The starting design is a 64-residue minibinder of three helices, set against the copper chaperone PCu(A)C from Sphingomonas. Every structure and binding effect described here is a computational prediction, not a measurement.

Target sequence: MIRQLLLPALLVLAACGQQGSPDIELHNAWARPTVGQAPAAVYVTIDNKSGSDDRLTGAFSDHAAMAMVHQNEFIDGVSKMRMAGEINIPAGETIEMTPGGTHVMLEGLRAPLKPGDRFDLVLRFKESGDKTVKVTVMKPEGQ

Starting design: MYRVAERFIRDHPDLFRRYASGDTQDYFMDSYFYLYRKYPGDEEKQYEELEKAFRDYIKLFYGE

Predicted structure:
């Protein structure tokens, strides 16, 4: 009658459930080159591994005067821009920003973005705080 | 707010048909949003600068 060791097994299971990454991870941050004083669009993949919902509430970078989360759309032949408010990042989900959808707009760049440039972007999350990712400026497609 | 952007699209239907992509749409609307605030109330300057920005973008990304 030596089967009373179930308590150690339960404790092990509880401990294993808490060893994963507790918060937001950022991946694949990229931008296209810019010309002149045009704003930049930055696209980031966001993984929420924290076990809880979170929200993207803002962005900033030392490379620009202003950063904001932005969505562009055409509605009924009228071009409309929506500043995205807070973006919900559900627990366990991956959110990928793609061209034509949600992106980070950088305005007042310190210099035009050239292919191969790298710079930091900070995304602010309501629960996880500030997270920094390195943005790589990509070559234009077809070049 | 969007009057200049709407006029630009109406004036250049072939450009948007030829270069219709998510990248181009993001560039166009972000450029317009920037110019609208940079030249408040000056629709002709907004339009002039938007045309230049879009043509520069096309030249950079499509070699045209």
């Amino acid at each position: 009658m030596i089967r009373q060791l179930l308590l150690p097994a339960l404790l092990v299971l509880a401990a294993c459930g808490q060893q994963g990454s507790p918060d937001i991870e950022l991946h694949n941050a990229w931008a296209r080159p810019t010309v002149g004083q045009a704003p930049a669009a930055v696209y980031v993949t966001i993984d929420n591994k924290s076990g809880s919902d979170d929200r993207l509430t803002g962005a900033f970078s030392d490379h620009a005067a202003m950063a904001m989360v932005h969505q562009n759309e055409f509605i009924d032949g009228v071009s409309k821009m929506r500043m995205a408010g807070e973006i919900n990042i559900p627990a366990g989900e991956t959110i990928e920003m793609t061209p034509g959808g949600t992106h980070v707009m950088l305005e007042g760049l310190r210099a035009p973005l050239k292919p191969g440039d790298r710079f930091d972007l900070v995304l602010r999350f309501k629960e996880s705080g500030d997270k920094t990712v390195k943005v790589t400026v990509m070559k234009p497609e077809g070049q | 707010m969007y009057r200049v952007a709407e006029r630009f699209i109406r004036d250049h239907p072939d450009l948007f048909r030829r270069y219709a992509s998510g990248d181009t749409q993001d560039y166009f609307m972000d450029s317009y949003f920037y110019l609208y605030r940079k030249y408040p109330g000056d629709e002709e300057k907004q339009y002039e600068e938007l045309e230049k920005a879009f043509r520069d973008y096309i030249k950079l990304f499509y070699g045209e």

The binder's second helix lies across strands and loops of the target. Along it, D23 forms a salt bridge with target R32, D26 hydrogen-bonds to target Y43, N72 and the G100 backbone, and D30 to target H70 and H103. Farther on, F33 sits among target M68, H70, M81 and M105, and R37 pairs with target E107. From the third helix, L60 and F61 cover the target stretch from R32 to V35, while Y2, in the opening loop, rests on target K80 and M81.

The predicted effect on affinity of Y2V, M29T and D30Y is strongly detrimental. The design has no reliable pose, so only the old contacts offer clues. Tyrosine may be too large for the place D30 occupies beside the target histidines, and the other substitutions shorten side chains that lay against target K80 and M81 (Y2) and N72 and S79 (M29).

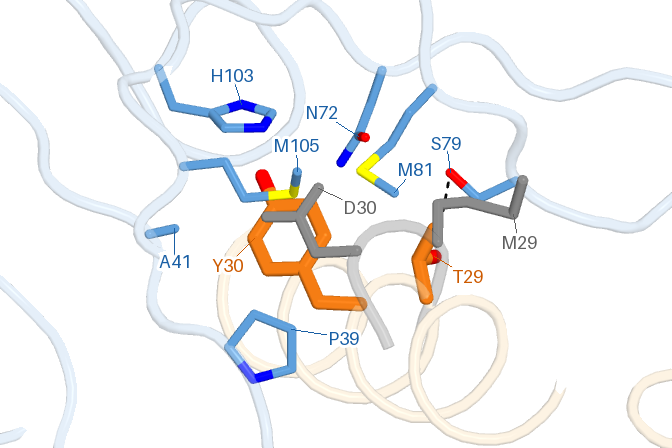
D30Y and M29T near target P39, N72, S79 and H103, with old side chains gray, new ones orange and target residues blue. These views use one predicted model apiece and draw its polar contacts as dashes; some don't hold up in repeat predictions, and the text doesn't count them.

With D23A and R37W in place, predicted binding falls sharply. The original residues form salt bridges toward opposite ends of the second helix, with target R32 and E107. Neither replacement carries a charge, which may explain why the binder can no longer be placed with confidence.

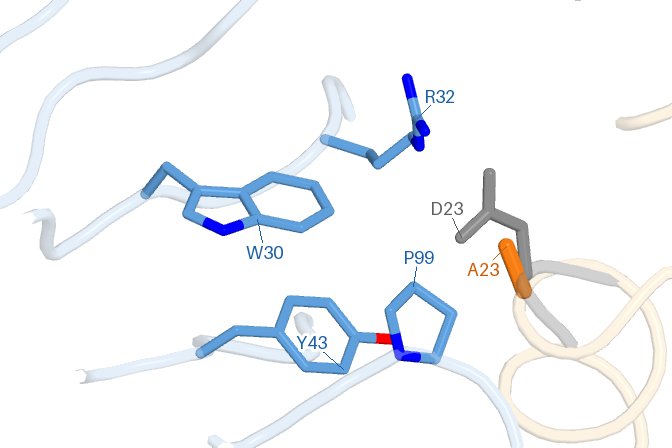
D23A, laid onto the earlier pose, near target R32, Y43 and P99.

For D26Q, Y34S and F61M, the model expects binding to fall. The new pose is uncertain. Glutamine may overreach the hydrogen-bond partners of D26, serine is probably too short to replace the bond from Y34 to target Q37, and methionine lacks the ring that met target R32, P33 and P140.

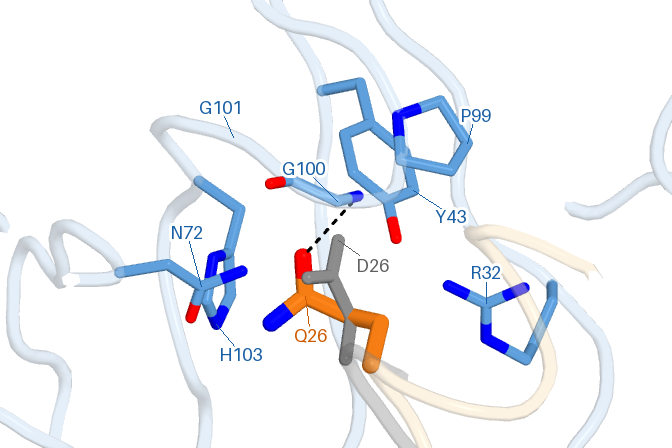
D26Q among target Y43, N72, G100 and H103.

The computed effect of D30N and K59R on affinity is beneficial. The neutral amide of N30 keeps the hydrogen bond to target H103, gives up that to H70 and adds contact with M81. Position 59, on the third helix, has no lasting target contact in either form. Their contributions cannot be separated, and both are carried forward.

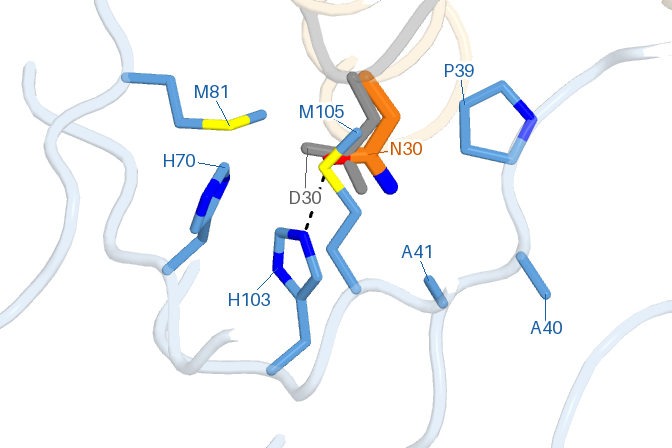
D30N beside target H70, M81 and H103.

With Y2F, A20K and N30D added, modelled binding rises. F2 still leans on target K80 but lacks the hydroxyl to bond with the target M81 backbone. K20, in a loop, makes no steady contact, and D30 regains the bond to target H70 while leaving M81. These exchanges do not clearly explain the gain. This becomes the best design so far.

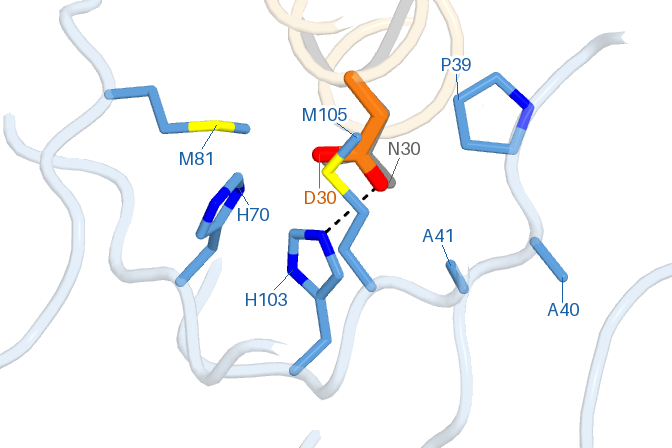
N30D beside target H70, M81 and H103.

For F2E and S31F, the model expects a steep fall in binding. Despite its complementary charge, E2 hardly reaches target K80, where the ring had rested. F31 turns a glancing approach to target A38 and P39 into real packing, but the third helix loses contacts with target P33, T34 and V35. The added bulk may lever it away.

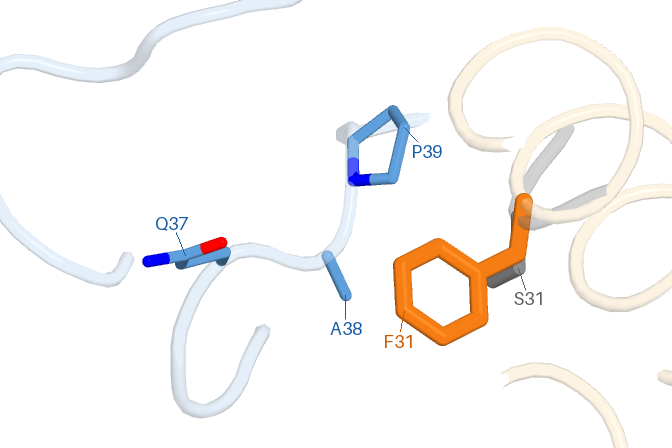
S31F beside target Q37, A38 and P39.

The expected effect on affinity of D26E, F33M and Y62N is severely detrimental, and no dependable pose emerges. Glutamate keeps the charge of D26, but its extra carbon may misalign the hydrogen bonds. Methionine removes the ring lying against target M68, H70 and M105, whereas Y62 only grazed the end of the target chain.

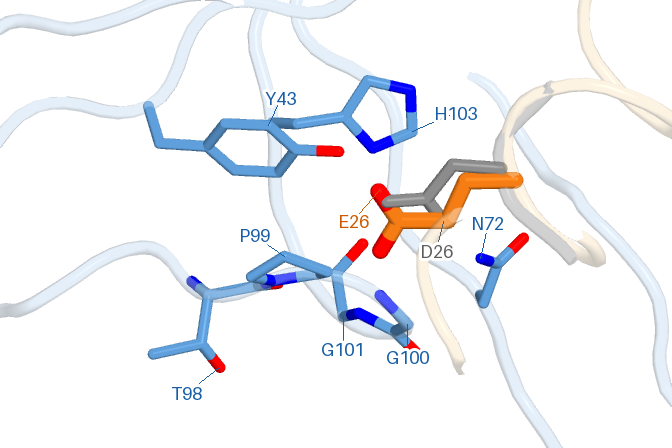
D26E, laid onto the earlier pose, among target Y43, N72, G100 and H103.

With F2Y, Q25L and E49A in place, predicted binding falls. Y2 recovers its bond to the target M81 backbone, and position 49 stays clear of the interface. On the second helix, L25 trades a hydrogen bond to target S79 for packing against N72 and G100, while binder Y34 and K38 both lose their bonds to target Q37. The polar losses may outweigh the gains.

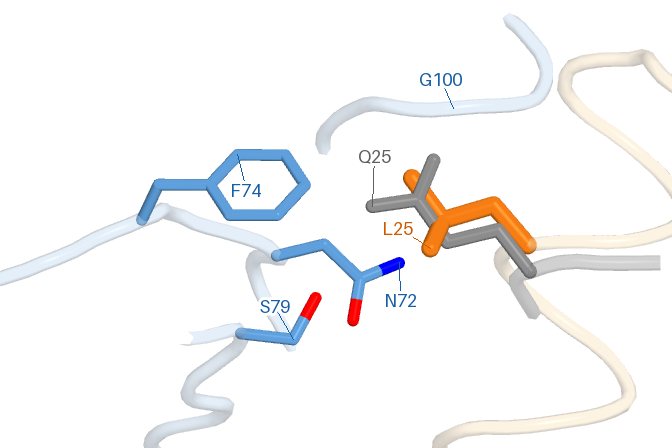
Q25L near target N72, F74, S79 and G100.

For D26F and M29N, the model expects binding to fall steeply. No trustworthy pose is found. A phenyl ring cannot make the side-chain hydrogen bonds of D26 and may not fit its site, while asparagine offers a shorter, polar partner where M29 touched target M81.

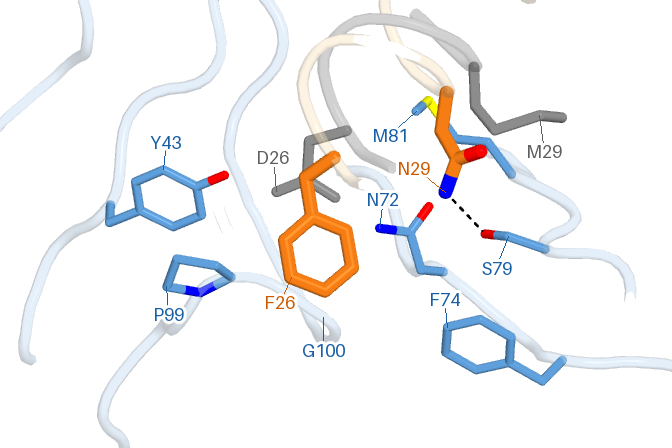
D26F and M29N near target Y43, N72, M81 and G100.

The predicted effect on affinity of Q25L with S31E is strongly detrimental. L25 packs against target N72, F74 and G100, but the hydrogen bonds to target S79 and Q37 are lost again. E31, like serine, only brushes target A38 and P39. Position 25 seems to suit glutamine better than leucine, though neither design carrying Q25L isolates it.

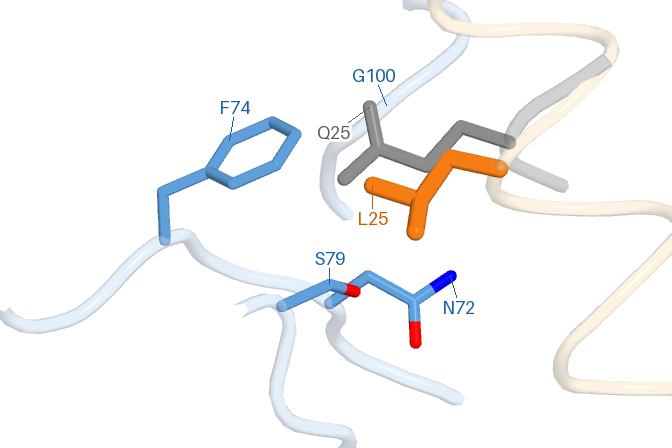
Q25L beside target N72, F74, S79 and G100.

With G22N, D26V and F61I in place, computed binding falls a long way. V26 still touches target P99 and H103 but makes none of the aspartate's hydrogen bonds, suggesting that occupying this site is not enough. N22 swaps glycine's backbone bond to target G100 for a bond to the P99 backbone, and I61 leaves target R32.

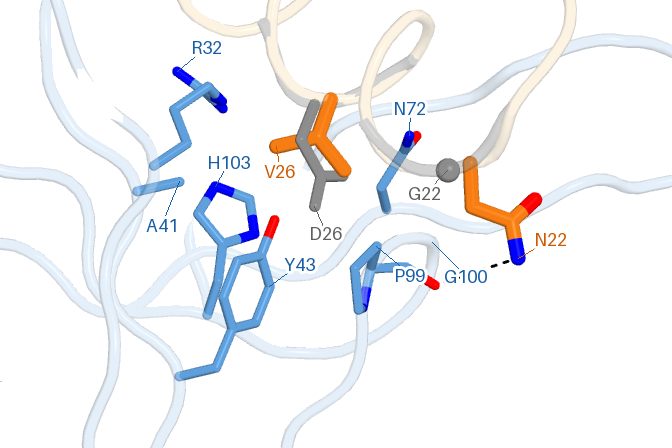
D26V and G22N near target Y43, N72, P99 and G100.

For F2R and L60V, the model expects weaker binding. R2 brings a positive charge close to target K80, where phenylalanine offered a neutral surface. The shorter V60 retains target V35 but loses P33 and T34. Both repulsion and reduced reach may contribute.

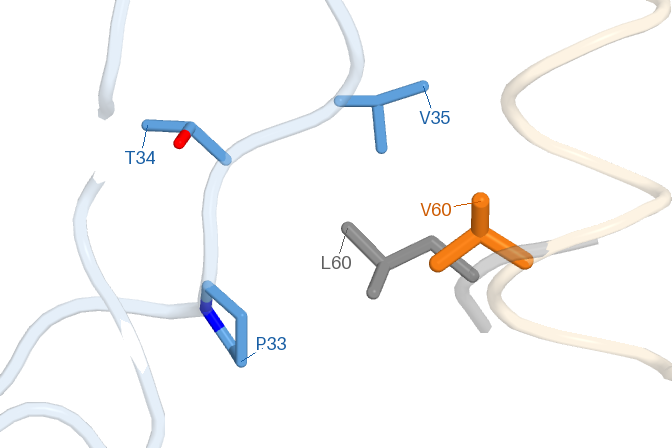
L60V beside target P33, T34 and V35.

The modelled effect on affinity of G22A, R37K and D56E is strongly detrimental. A22 touches target P99 but loses the backbone bond to G100, perhaps because its methyl prevents close approach. K37 preserves the salt bridge to target E107 without arginine's contact with M66, and E56 still meets target V35. Small packing losses elsewhere may add to the cost.

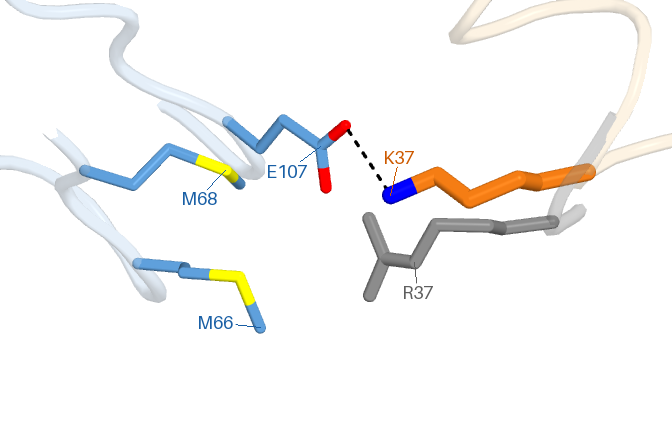
R37K near target M66, M68 and E107.

With P13A, D14E and D30N in place, predicted binding rises. Positions 13 and 14, on the first helix, make no steady target contact. N30 again keeps the bond to target H103 without that to H70, and binder F33 gains contact with target M81. Swaps in both directions at position 30 have now accompanied gains, so asparagine alone cannot take the credit. All three substitutions enter the best design so far.

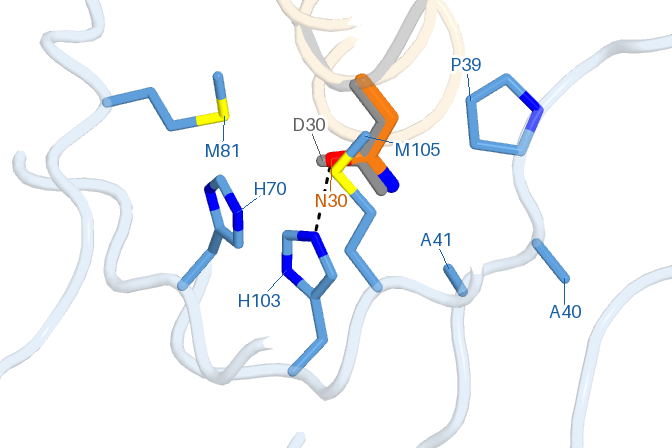
D30N among target P39, H70, H103 and M105.

For D26L and N30S, binding is expected to fall sharply, and the pose is unresolved. Leucine resembles aspartate in shape but cannot hydrogen-bond to target Y43 or N72. Serine may be too short to reach target H103 as N30 does.

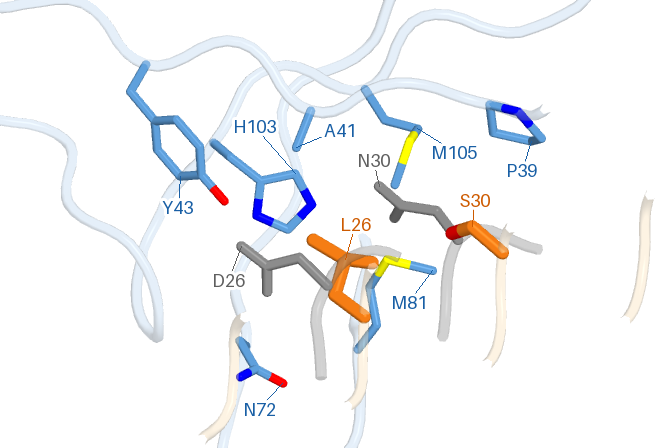
D26L and N30S near target Y43, N72 and H103.

The computed effect on affinity of Y27F, N30R and F33Y is severely detrimental. The long R30 abandons target H103 and bonds to the P39 backbone instead. F27 adds contact with target V35 and Y33 with target M105, yet binder D56 and L60 lose packing along target P33 to V35. Accommodating arginine may shift the binder.

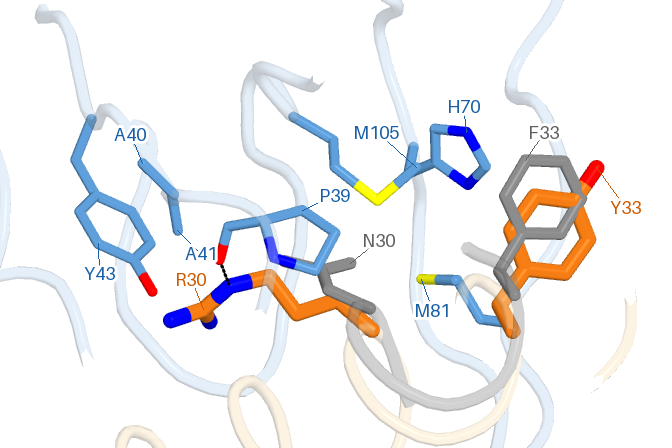
N30R and F33Y near target P39, A41, H70 and M105.

With N30L and F61W in place, modelled binding drops steeply. L30 finds nonpolar neighbours in target P39, A41, M81 and M105 but cannot bond to H103, which also loses contact with binder D26. W61 keeps target R32 and P140 and adds P33, so position 30 is the likelier source of the loss.

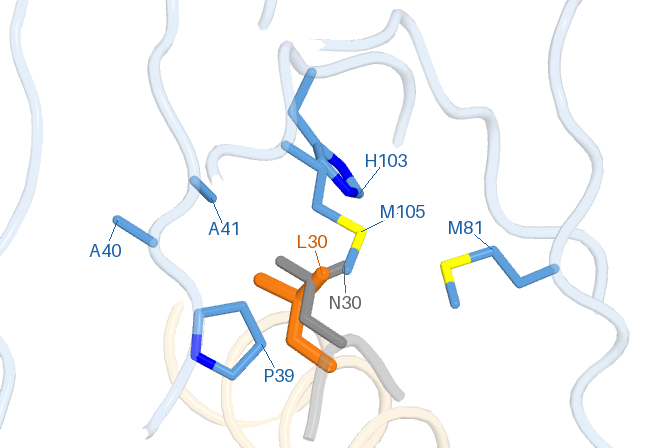
N30L among target P39, A41, M81, H103 and M105.

For Q25R, F33L and L60K, the model expects much weaker binding. R25 only skims target F74 and S79, losing glutamine's hydrogen bond. L33 keeps target M81 but not H70. K60 exchanges packing against target P33 and T34 for a bond to the T34 backbone and contact with V35, while binder F61 leaves target R32. The cost appears to be spread across the interface.

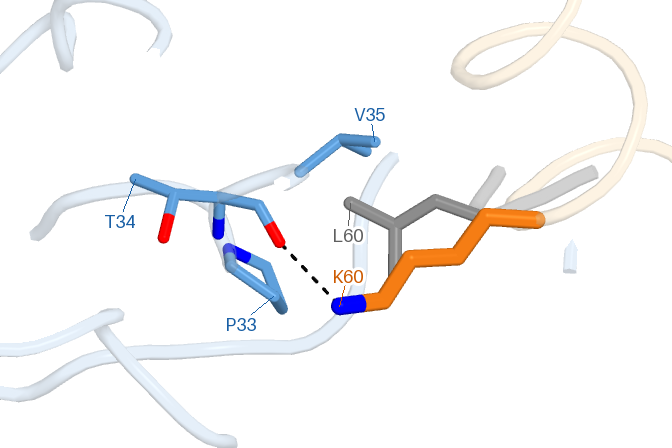
L60K beside target P33, T34 and V35.

The predicted effect on affinity of G22R, D56Y and F61V is strongly detrimental. Without a reliable pose, the reasons are tentative. Arginine may crowd target P99 and G100, tyrosine adds bulk beside target V35, and valine is probably too small to span target R32 and P140.

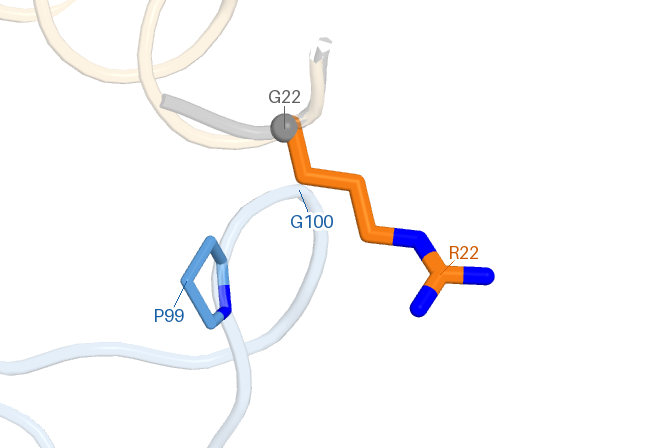
G22R, laid onto the earlier pose, beside target P99 and G100.

The best design overall carries Y2F, P13A, D14E, A20K, D30N and K59R. It is predicted to bind far better than the start, with a confidently modelled interface. Among these positions only 2 and 30 steadily touch the target, so contacts leave much of the gain unexplained.

Final design: MFRVAERFIRDHAELFRRYKSGDTQDYFMNSYFYLYRKYPGDEEKQYEELEKAFRDYIRLFYGE

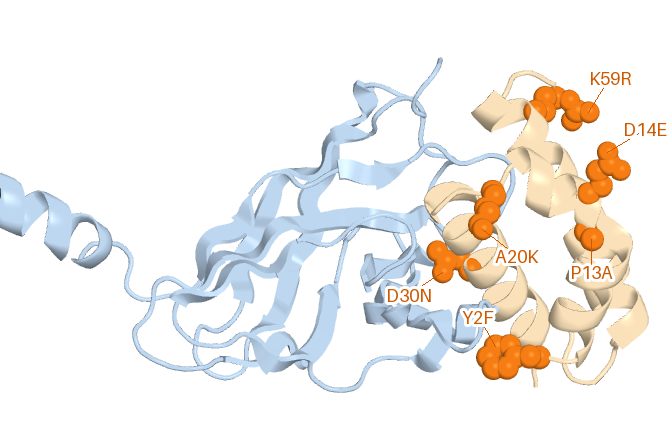
The final complex, with the target pale blue, the binder pale orange and side chains that differ from the start as orange spheres.

The predictions favor a helix with compact polar residues at its centre: aspartate at 26 for target Y43, N72 and G100, and asparagine or aspartate at 30 for target H103. Around them they favor glycine at 22, glutamine at 25 for target S79, and Y34 and K38 for target Q37, with D23 and R37 supplying charges opposite target R32 and E107. Nonpolar packing comes from F2, M29 and F33 around target M81, and from L60 and F61 against target R32 to T34 and P140.

They disfavor longer or hydrophobic side chains at 26 and 30, added bulk at 22 and 31, charge at 2, smaller residues at 60 and 61, and removal of the salt bridges. Because every substitution comes in company, each preference is an inference from combined changes.